# Editing a nanobody against a Pseudomonas viridiflava tetratricopeptide repeat protein

Target sequence: AQWFSKAAEQGHAKAQRQLAILYYKGNGVGANDQQAFIWASKAGAQGDAEALTLLGTLNFRGKGTPANPQNAVKLLTQAANAGDGLAFEMLGAANLHGTGIPKDVPTALRWYT

Starting nanobody, numbered sequentially along the chain: DVQLVESGGGVVQPGGSLRLSCVASGYTSGIQLIGWYRQAPGKEREKVAHIYKEGVIVYADSAKGRFTISRDESKNTVYLQMNSLRPEDTAAYYCRANDFDRFTEYWGQGTLVTVSS

Here is the predicted structure of the unmutated complex.
Amino acid sequence: AQWFSKAAEQGHAKAQRQLAILYYKGNGVGANDQQAFIWASKAGAQGDAEALTLLGTLNFRGKGTPANPQNAVKLLTQAANAGDGLAFEMLGAANLHGTGIPKDVPTALRWYT
Amino acid sequence: DVQLVESGGGVVQPGGSLRLSCVASGYTSGIQLIGWYRQAPGKEREKVAHIYKEGVIVYADSAKGRFTISRDESKNTVYLQMNSLRPEDTAAYYCRANDFDRFTEYWGQGTLVTVSS
């Protein structure tokens, strides 16, 4: 955690993403949604795909930020376009449920391919 | 906190059938997507079939019409019925589950399928 904190403060996107994940899961540090949000936002601003996926998850759940399903879908779309496979799967689920985006089964299937 | 155990692999002739099973245990109520990947020697792992918690099923093009994914919720088990097997279906088959809310994916150890004459 301390090692990731130094690299993250120096602006390294992968370290910022890893730190965000550590705070989200509570691995090696106490779980902290606000810190997860802060670090995921910083890494996501640099285009880190997995950080954008986590940021989307935080927006869906209202963790570290008020819940905003529509913003979550926007962030997951950015993550998917940046190549994160998990974001594709989560967009599929969002389309199946109509969470933050109108329900659209054909679009859900396209995300999965 | 989720464990996946595959079974049902083996050796079969072209045109044959196999049924793979994936038993999930632990915190399975959080799983939102579960299904099968495969990896042939020297190739990247690829999607085969997946089922969302809501029951919607997605197949890779290579599996459509030949493979059927199904779920028995009472047994926490996901099945892959593989029919009309071809030599190119030879691979290690892996069960994968995802808990989107926990930002965690789980993999089984794999079960080997060999299609040869």
């Amino acid at each position: 955690a301390q090692w990731f904190s130094k690299a993250a403060e120096q602006g390294h996107a992968k370290a910022q993403r890893q730190l965000a994940i550590l705070y989200y899961k509570g691995n090696g540090v106490g779980a902290n949604d606000q810190q997860a949000f802060i670090w995921a936002s910083k890494a996501g601003a640099q285009g880190d795909a997995e950080a954008l996926t986590l940021l989307g998850t935080l927006n869906f759940r209202g963790k570290g930020t008020p819940a905003n399903p529509q913003n979550a879908v926007k962030l997951l779309t950015q993550a998917a376009n940046a190549g994160d496979g998990l974001a594709f799967e989560m967009l599929g689920a969002a389309n199946l449920h109509g969470t933050g985006i109108p329900k659209d089964v054909p679009t859900a299937l396209r995300w999965y391919t | 906190d989720v464990q996946l155990v595959e079974s049902g692999g083996g050796v079969v002739q072209p045109g044959g059938s196999l049924r793979l099973s994936c038993v999930a245990s632990g915190y399975t109520s959080g799983i939102q997507l579960i299904g099968w990947y495969r990896q042939a020697p020297g190739k990247e792992r690829e999607k085969v079939a997946h089922i969302y918690k809501e029951g919607v099923i997605v197949y890779a093009d290579s599996a459509k019409g030949r493979f059927t994914i199904s779920r028995d919720e009472s047994k926490n088990t996901v099945y892959l019925q593989m029919n009309s097997l071809r030599p190119e279906d030879t691979a290690a088959y892996y069960c994968r589950a995802n808990d989107f809310d926990r930002f965690t994916e789980y993999w089984g150890q794999g079960t080997l399928v060999t299609v040869s004459s």

All structures and binding effects here are computed, and none has been tested by experiment.

## 1. Phe100→Trp

The starting nanobody is the first template, the best design so far. What does Phe100→Trp in its CDR3 do?

Prediction: The effect on binding is negative. Phenylalanine lies against the target's Leu86, Glu89, Met90 and Ala93, whereas the mutant cannot be placed reliably. Tryptophan's larger ring may not fit this helical surface.

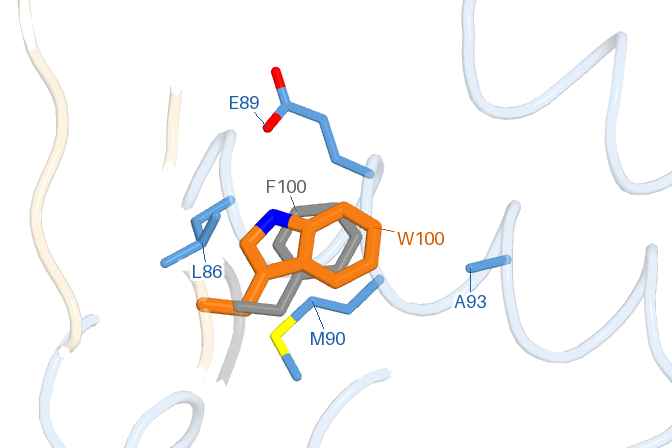
Phe100→Trp beside target Leu86, Glu89, Met90 and Ala93, with the old side chain gray, the new one orange and target residues blue. Only one of the repeated predictions is pictured each time, with dashes for its possible hydrogen bonds; only those that persist from model to model count as bonds in the text.

## 2. Glu54→Val

How does the template respond to Glu54→Val in CDR2?

Prediction: The effect is strongly negative. Glutamate touches and hydrogen-bonds to the target's His97. Valine's short, nonpolar side chain cannot supply that bond, which may be why the mutant's binding position becomes uncertain.

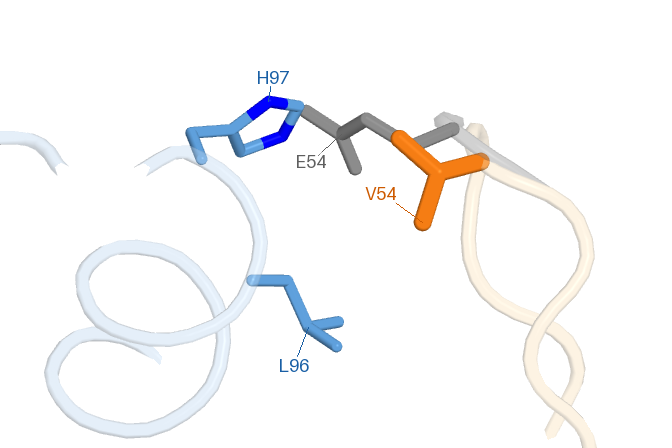
Glu54→Val with target Leu96 and His97.

## 3. Asn98→Gly

What follows from Asn98→Gly in the binder's CDR3?

Prediction: This edit has a large negative effect. Asparagine only grazes the target's Leu86 and Glu89, yet the mutant has no dependable binding geometry. So little contact cannot explain the loss; perhaps glycine loosens the loop.

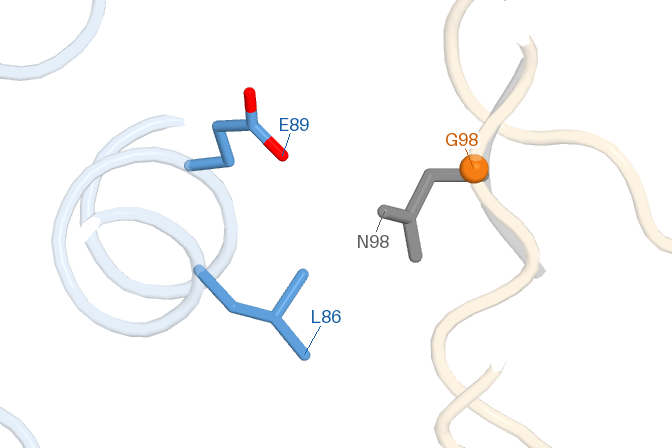
Asn98→Gly with target Leu86 and Glu89.

## 4. Asp101→Asn

How does Asp101→Asn, which removes a charge from CDR3, affect binding?

Prediction: The effect is positive, and this mutant becomes the template. Aspartate forms a salt bridge with the target's Arg61 and a backbone hydrogen bond to its Tyr24. Asparagine gives up the salt bridge but stays against Arg61, and backbone hydrogen bonds now reach both residues. That arrangement seems to suit the site better than a charge pair.

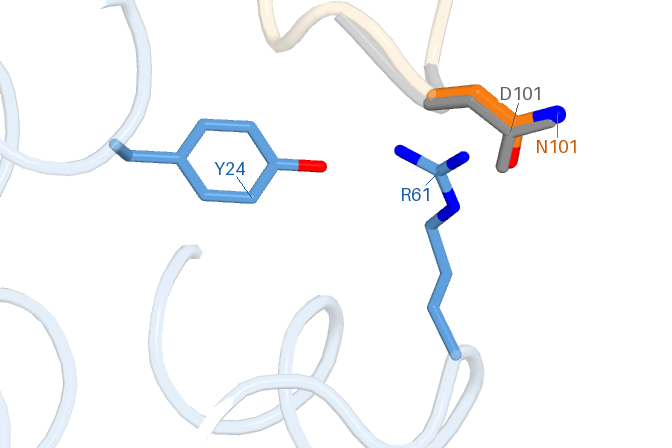
Asp101→Asn with target Tyr24 and Arg61.

## 5. Arg96→Asn

What happens with Arg96→Asn in the template's CDR3?

Prediction: The result is negative. Arginine forms a salt bridge with the target's Glu89, while the shorter, neutral asparagine makes no lasting contact, the likely cause of the decline. Binder Lys47 and His50 pick up contacts with target Tyr112 as binder Tyr52 lets go of it.

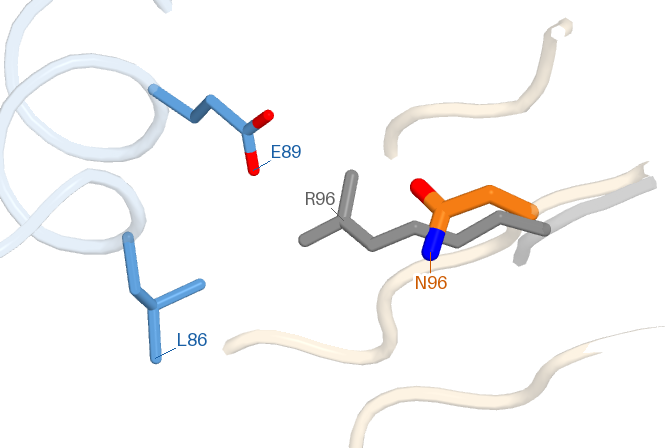
Arg96→Asn with target Leu86 and Glu89.

## 6. Asn101→Tyr

What does Asn101→Tyr do in CDR3?

Prediction: It has a negative effect. Asparagine sits against the target's Arg61, with backbone hydrogen bonds to it and to Tyr24, but the mutant's placement is unresolved. A bulky ring may disturb the close approach those bonds need.

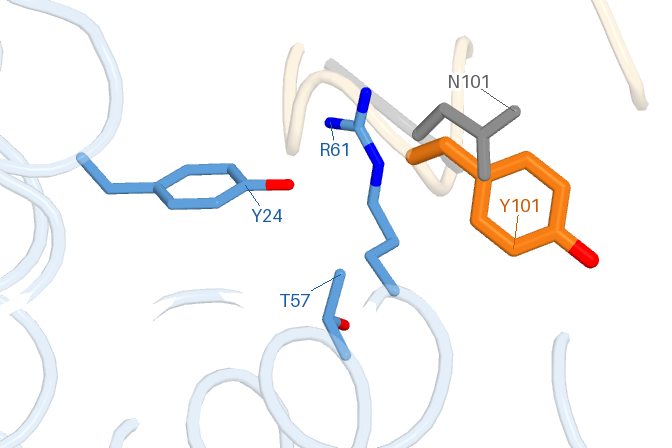
Asn101→Tyr with target Tyr24, Thr57 and Arg61.

## 7. Gln32→Ser

How does the binder fare with Gln32→Ser in CDR1?

Prediction: The effect is positive, so Ser32 joins Asn101 in the template. Neither glutamine nor serine holds a contact with the target, which suggests an indirect benefit. Framework Lys47 trades a hydrogen bond to the backbone of target Tyr112 for a salt bridge with target Glu89. Binder His50 also settles against Tyr112, and binder Phe103 reaches target Met90.

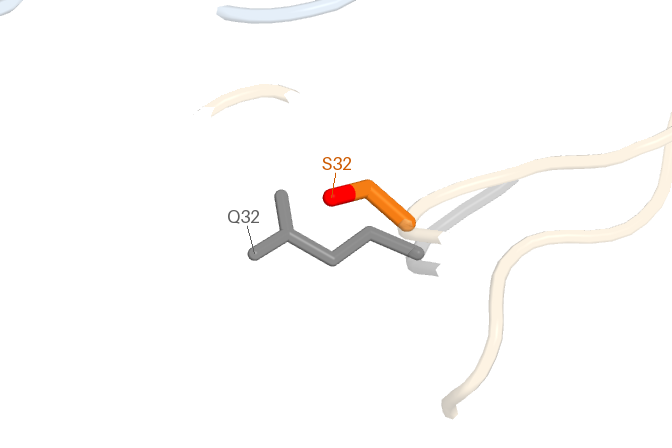
Gln32→Ser, with no target residue near enough to draw.

## 8. Arg102→Lys

What is the effect of Arg102→Lys in CDR3?

Prediction: It is essentially neutral, and the template keeps arginine. Both side chains are positively charged and only brush the target's Tyr24 and Lys25, so little seems to depend on the choice. Binder His50 loses contact with target Tyr112 at no evident cost.

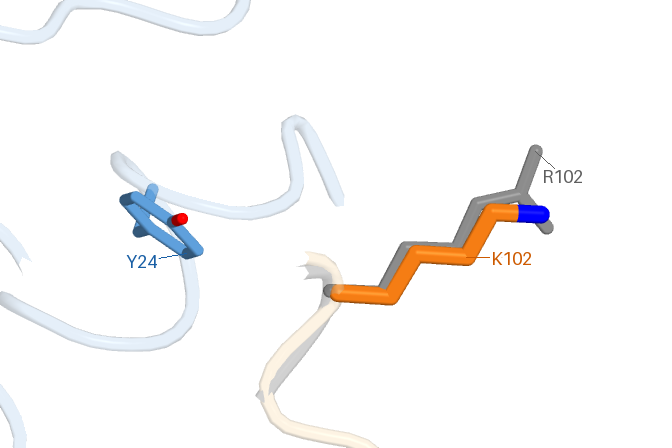
Arg102→Lys with target Tyr24.

## 9. Phe103→Thr

How does Phe103→Thr in CDR3 change binding?

Prediction: The effect is strongly negative. Phenylalanine nestles among the target's Ile21, Tyr24, Glu50, Thr53, Leu54, Leu86 and Met90, with a backbone hydrogen bond to Lys25. The mutant cannot be docked with any certainty, probably because threonine is too small to fill this largely hydrophobic pocket.

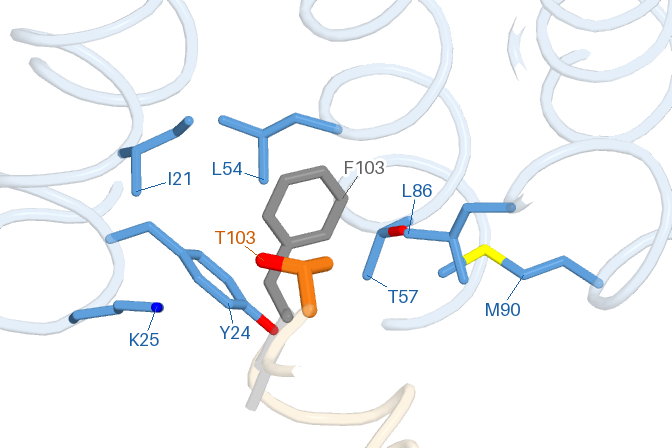
Phe103→Thr laid onto the template's pose, with target Ile21, Tyr24, Lys25, Leu54, Thr57, Leu86 and Met90.

## 10. Ile57→Gly

What comes of Ile57→Gly in the binder's CDR2?

Prediction: A large positive effect makes this mutant the template, now carrying Gln32→Ser/Ile57→Gly/Asp101→Asn. Both residues have only marginal contact with the target's Leu109, and binder His50 again parts from target Tyr112. These contacts do not account for the gain. Glycine may allow CDR2 a backbone shape that fits better.

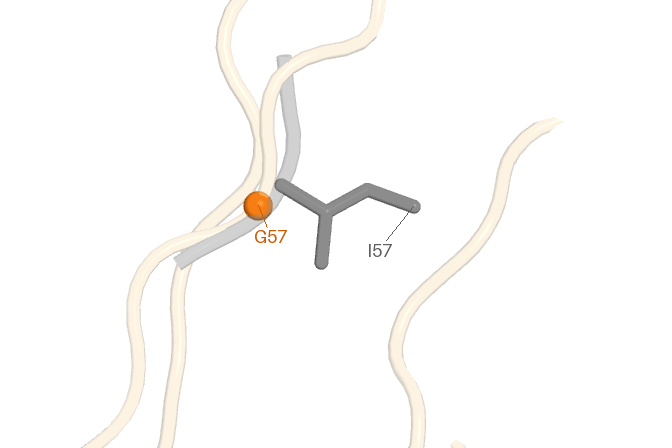
Ile57→Gly, with no target residue within drawing distance.

## 11. Glu54→His

What does Glu54→His in CDR2 do to this template?

Prediction: The effect is negative. Histidine still rests against the target's His97 but lacks glutamate's hydrogen bond to it. Together with the valine result, this suggests that the bond matters beyond simple contact.

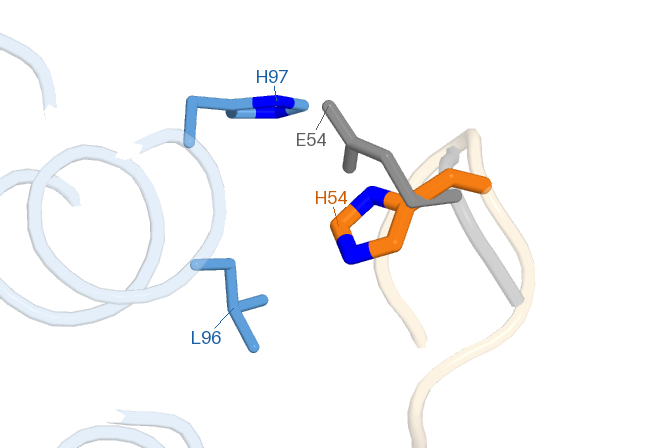
Glu54→His with target Leu96 and His97.

## 12. Phe100→Leu

How does the mutant with Phe100→Leu in CDR3 compare?

Prediction: The change is strongly negative. Leucine meets the same target residues, Leu86, Glu89 and Met90, but the surrounding interface shifts. Binder Lys47 loses its salt bridge with Glu89, and binder Thr104 its hydrogen bond to target Lys25. New hydrogen bonds from binder Lys47, Ala49 and His50 to target Tyr112 do not compensate. Since tryptophan also fares worse, phenylalanine's particular size and flat shape appear to matter.

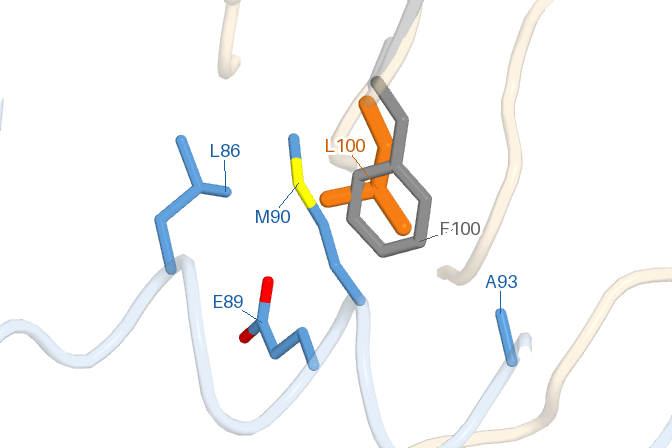
Phe100→Leu with target Leu86, Glu89, Met90 and Ala93.

## 13. Asn101→Asp

What happens when Asn101→Asp returns the starting residue to this CDR3 position?

Prediction: The reversal has a negative effect. The salt bridge with target Arg61 returns and the backbone hydrogen bond to target Tyr24 remains, but the one to Arg61 disappears. Binder His50 gains a hydrogen bond and contact with target Tyr112. The preference for a small, neutral amide thus holds in a second background.

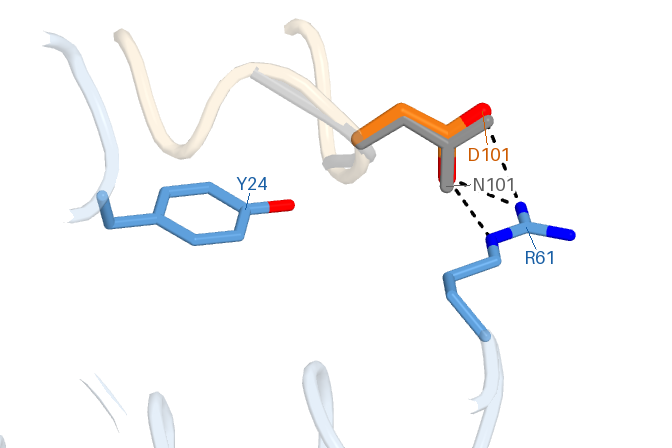
Asn101→Asp with target Tyr24 and Arg61.

## 14. Leu33→Gly

What does Leu33→Gly in CDR1 do?

Prediction: Its effect is large and negative. Leucine leans on the target's Glu89, and glycine has no side chain to take its place. Binder Lys47 and Phe100 also lose Glu89, binder Phe103 loses target Met90, and binder Lys47, Ala49 and His50 engage target Tyr112. Leucine probably supports the whole cluster around Glu89.

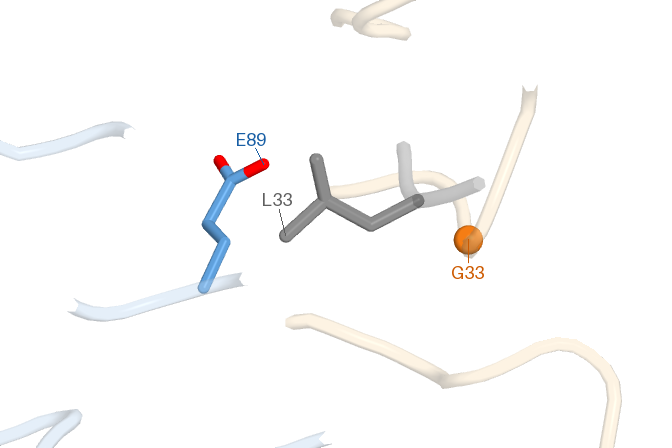
Leu33→Gly with target Glu89.

## 15. Phe103→His

How does the template take Phe103→His in CDR3?

Prediction: The outcome is negative. Histidine keeps the backbone hydrogen bond to target Lys25, still touches Thr53, Leu54 and Leu86, and adds a hydrogen bond to Thr57. However, it loses the target's Ile21, Tyr24, Glu50 and Met90, and binder Thr104 no longer bonds to Lys25. A smaller, polar ring seems to fill the pocket only partly.

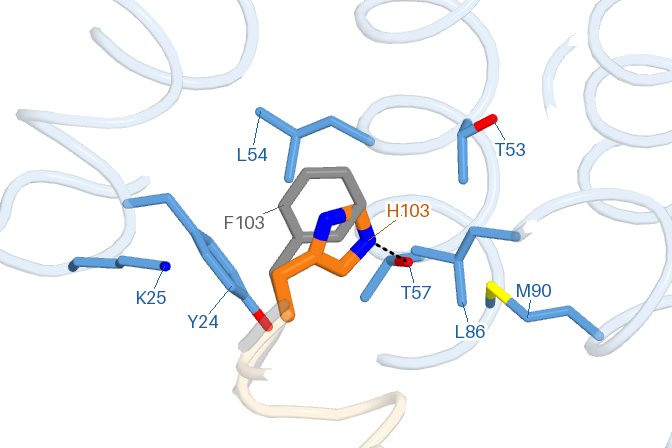
Phe103→His with target Tyr24, Lys25, Thr53, Leu54, Thr57, Leu86 and Met90.

## 16. Gly57→Asn

What is the result of Gly57→Asn in CDR2?

Prediction: The effect is strongly negative. Like glycine, asparagine hardly meets the target's Leu109. However, neighboring binder Val58 loses its contact with Leu109, and binder Thr104 its hydrogen bond to target Lys25. A side chain here may alter how the nanobody seats.

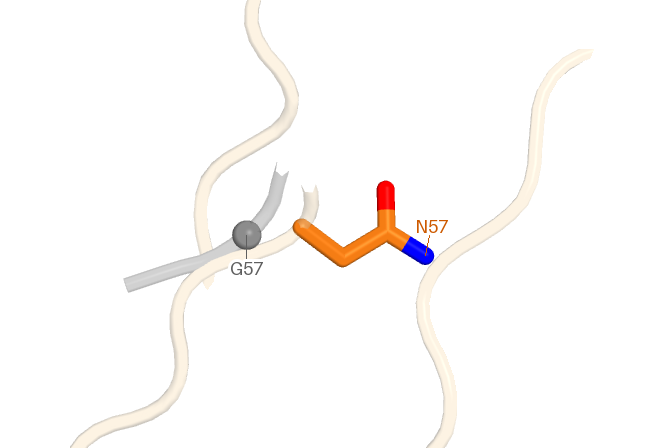
Gly57→Asn, with no target residue close enough to show.

## 17. Glu54→Phe

How does Glu54→Phe in CDR2 affect the complex?

Prediction: A large negative effect results. Glutamate's hydrogen bond to target His97 is beyond phenylalanine's chemistry, and no reliable arrangement emerges for the mutant. As with valine, a nonpolar side chain appears poorly suited here.

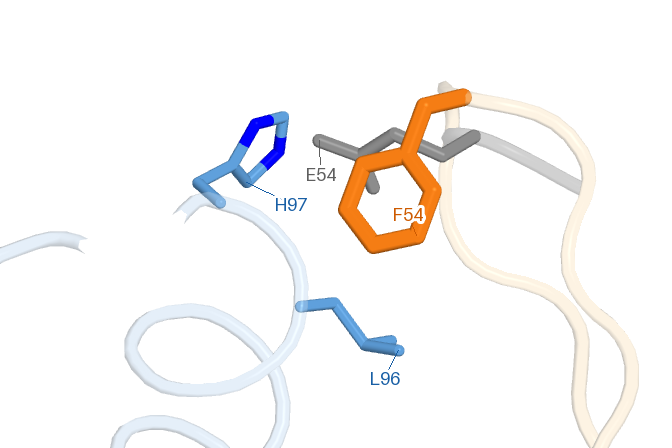
Glu54→Phe with target Leu96 and His97.

## 18. Gly57→Asp

What does Gly57→Asp do in the binder's CDR2?

Prediction: The effect is strongly negative. Contact with target Leu109 stays minimal, while binder Phe103 loses target Met90. Nonpolar isoleucine, polar asparagine and charged aspartate all fall well short of glycine, which points to backbone freedom or lack of room, although the contacts do not establish either.

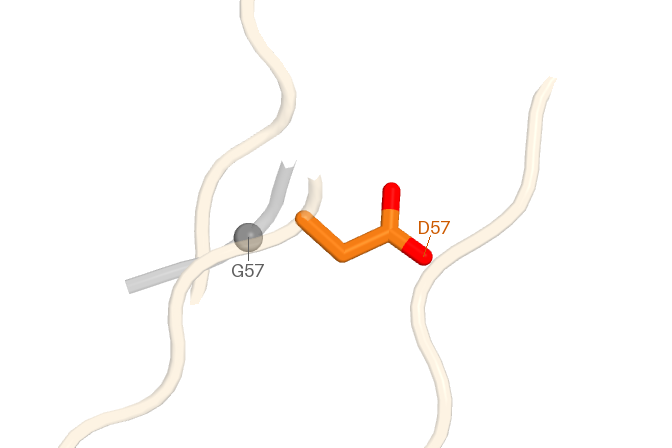
Gly57→Asp, with no target residue near enough to appear.

## The resulting design

The best design overall is mutant 10, Gln32→Ser/Ile57→Gly/Asp101→Asn. Its interface is modeled with confidence, and its predicted binding is far better than that of the starting nanobody.

Final sequence: DVQLVESGGGVVQPGGSLRLSCVASGYTSGISLIGWYRQAPGKEREKVAHIYKEGVGVYADSAKGRFTISRDESKNTVYLQMNSLRPEDTAAYYCRANDFNRFTEYWGQGTLVTVSS

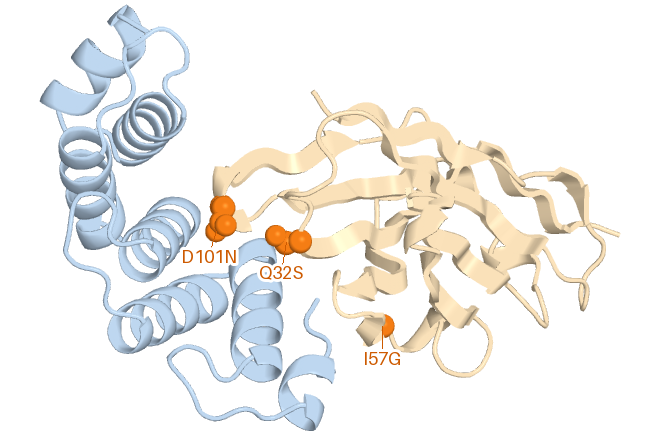
The whole final complex, with the target pale blue, the binder pale orange and the side chains that differ from the start as orange spheres.

## What this target wants from a binder

In CDR3, the predictions favor phenylalanine at binder positions 100 and 103. Phe103 fills the pocket that includes target Ile21, Tyr24, Leu54 and Leu86, while Phe100 covers target Leu86, Glu89 and Met90. Between them, position 101 does best with asparagine, forming backbone hydrogen bonds to target Tyr24 and Arg61.

Target Glu89 is a hub, modeled in salt bridges with binder Arg96 and Lys47 and in contact with binder Leu33 and Tyr52. The predictions favor keeping Arg96's charge and Leu33's nonpolar bulk. In CDR2, they favor glutamate at 54 for its hydrogen bond to target His97. Binder Tyr52, Val56, Val58 and Ala60 extend the interface across target Leu96, Leu109 and Trp111, though none was edited.

Residues with little or no contact also count: the models prefer Ser32, Gly57 and Asn98 in the binder, and accept arginine or lysine at 102. They argue against resizing either phenylalanine, aspartate or a bulky ring at 101, losing the hydrogen bond at 54, adding a side chain at 57, and glycine at 33 or 98.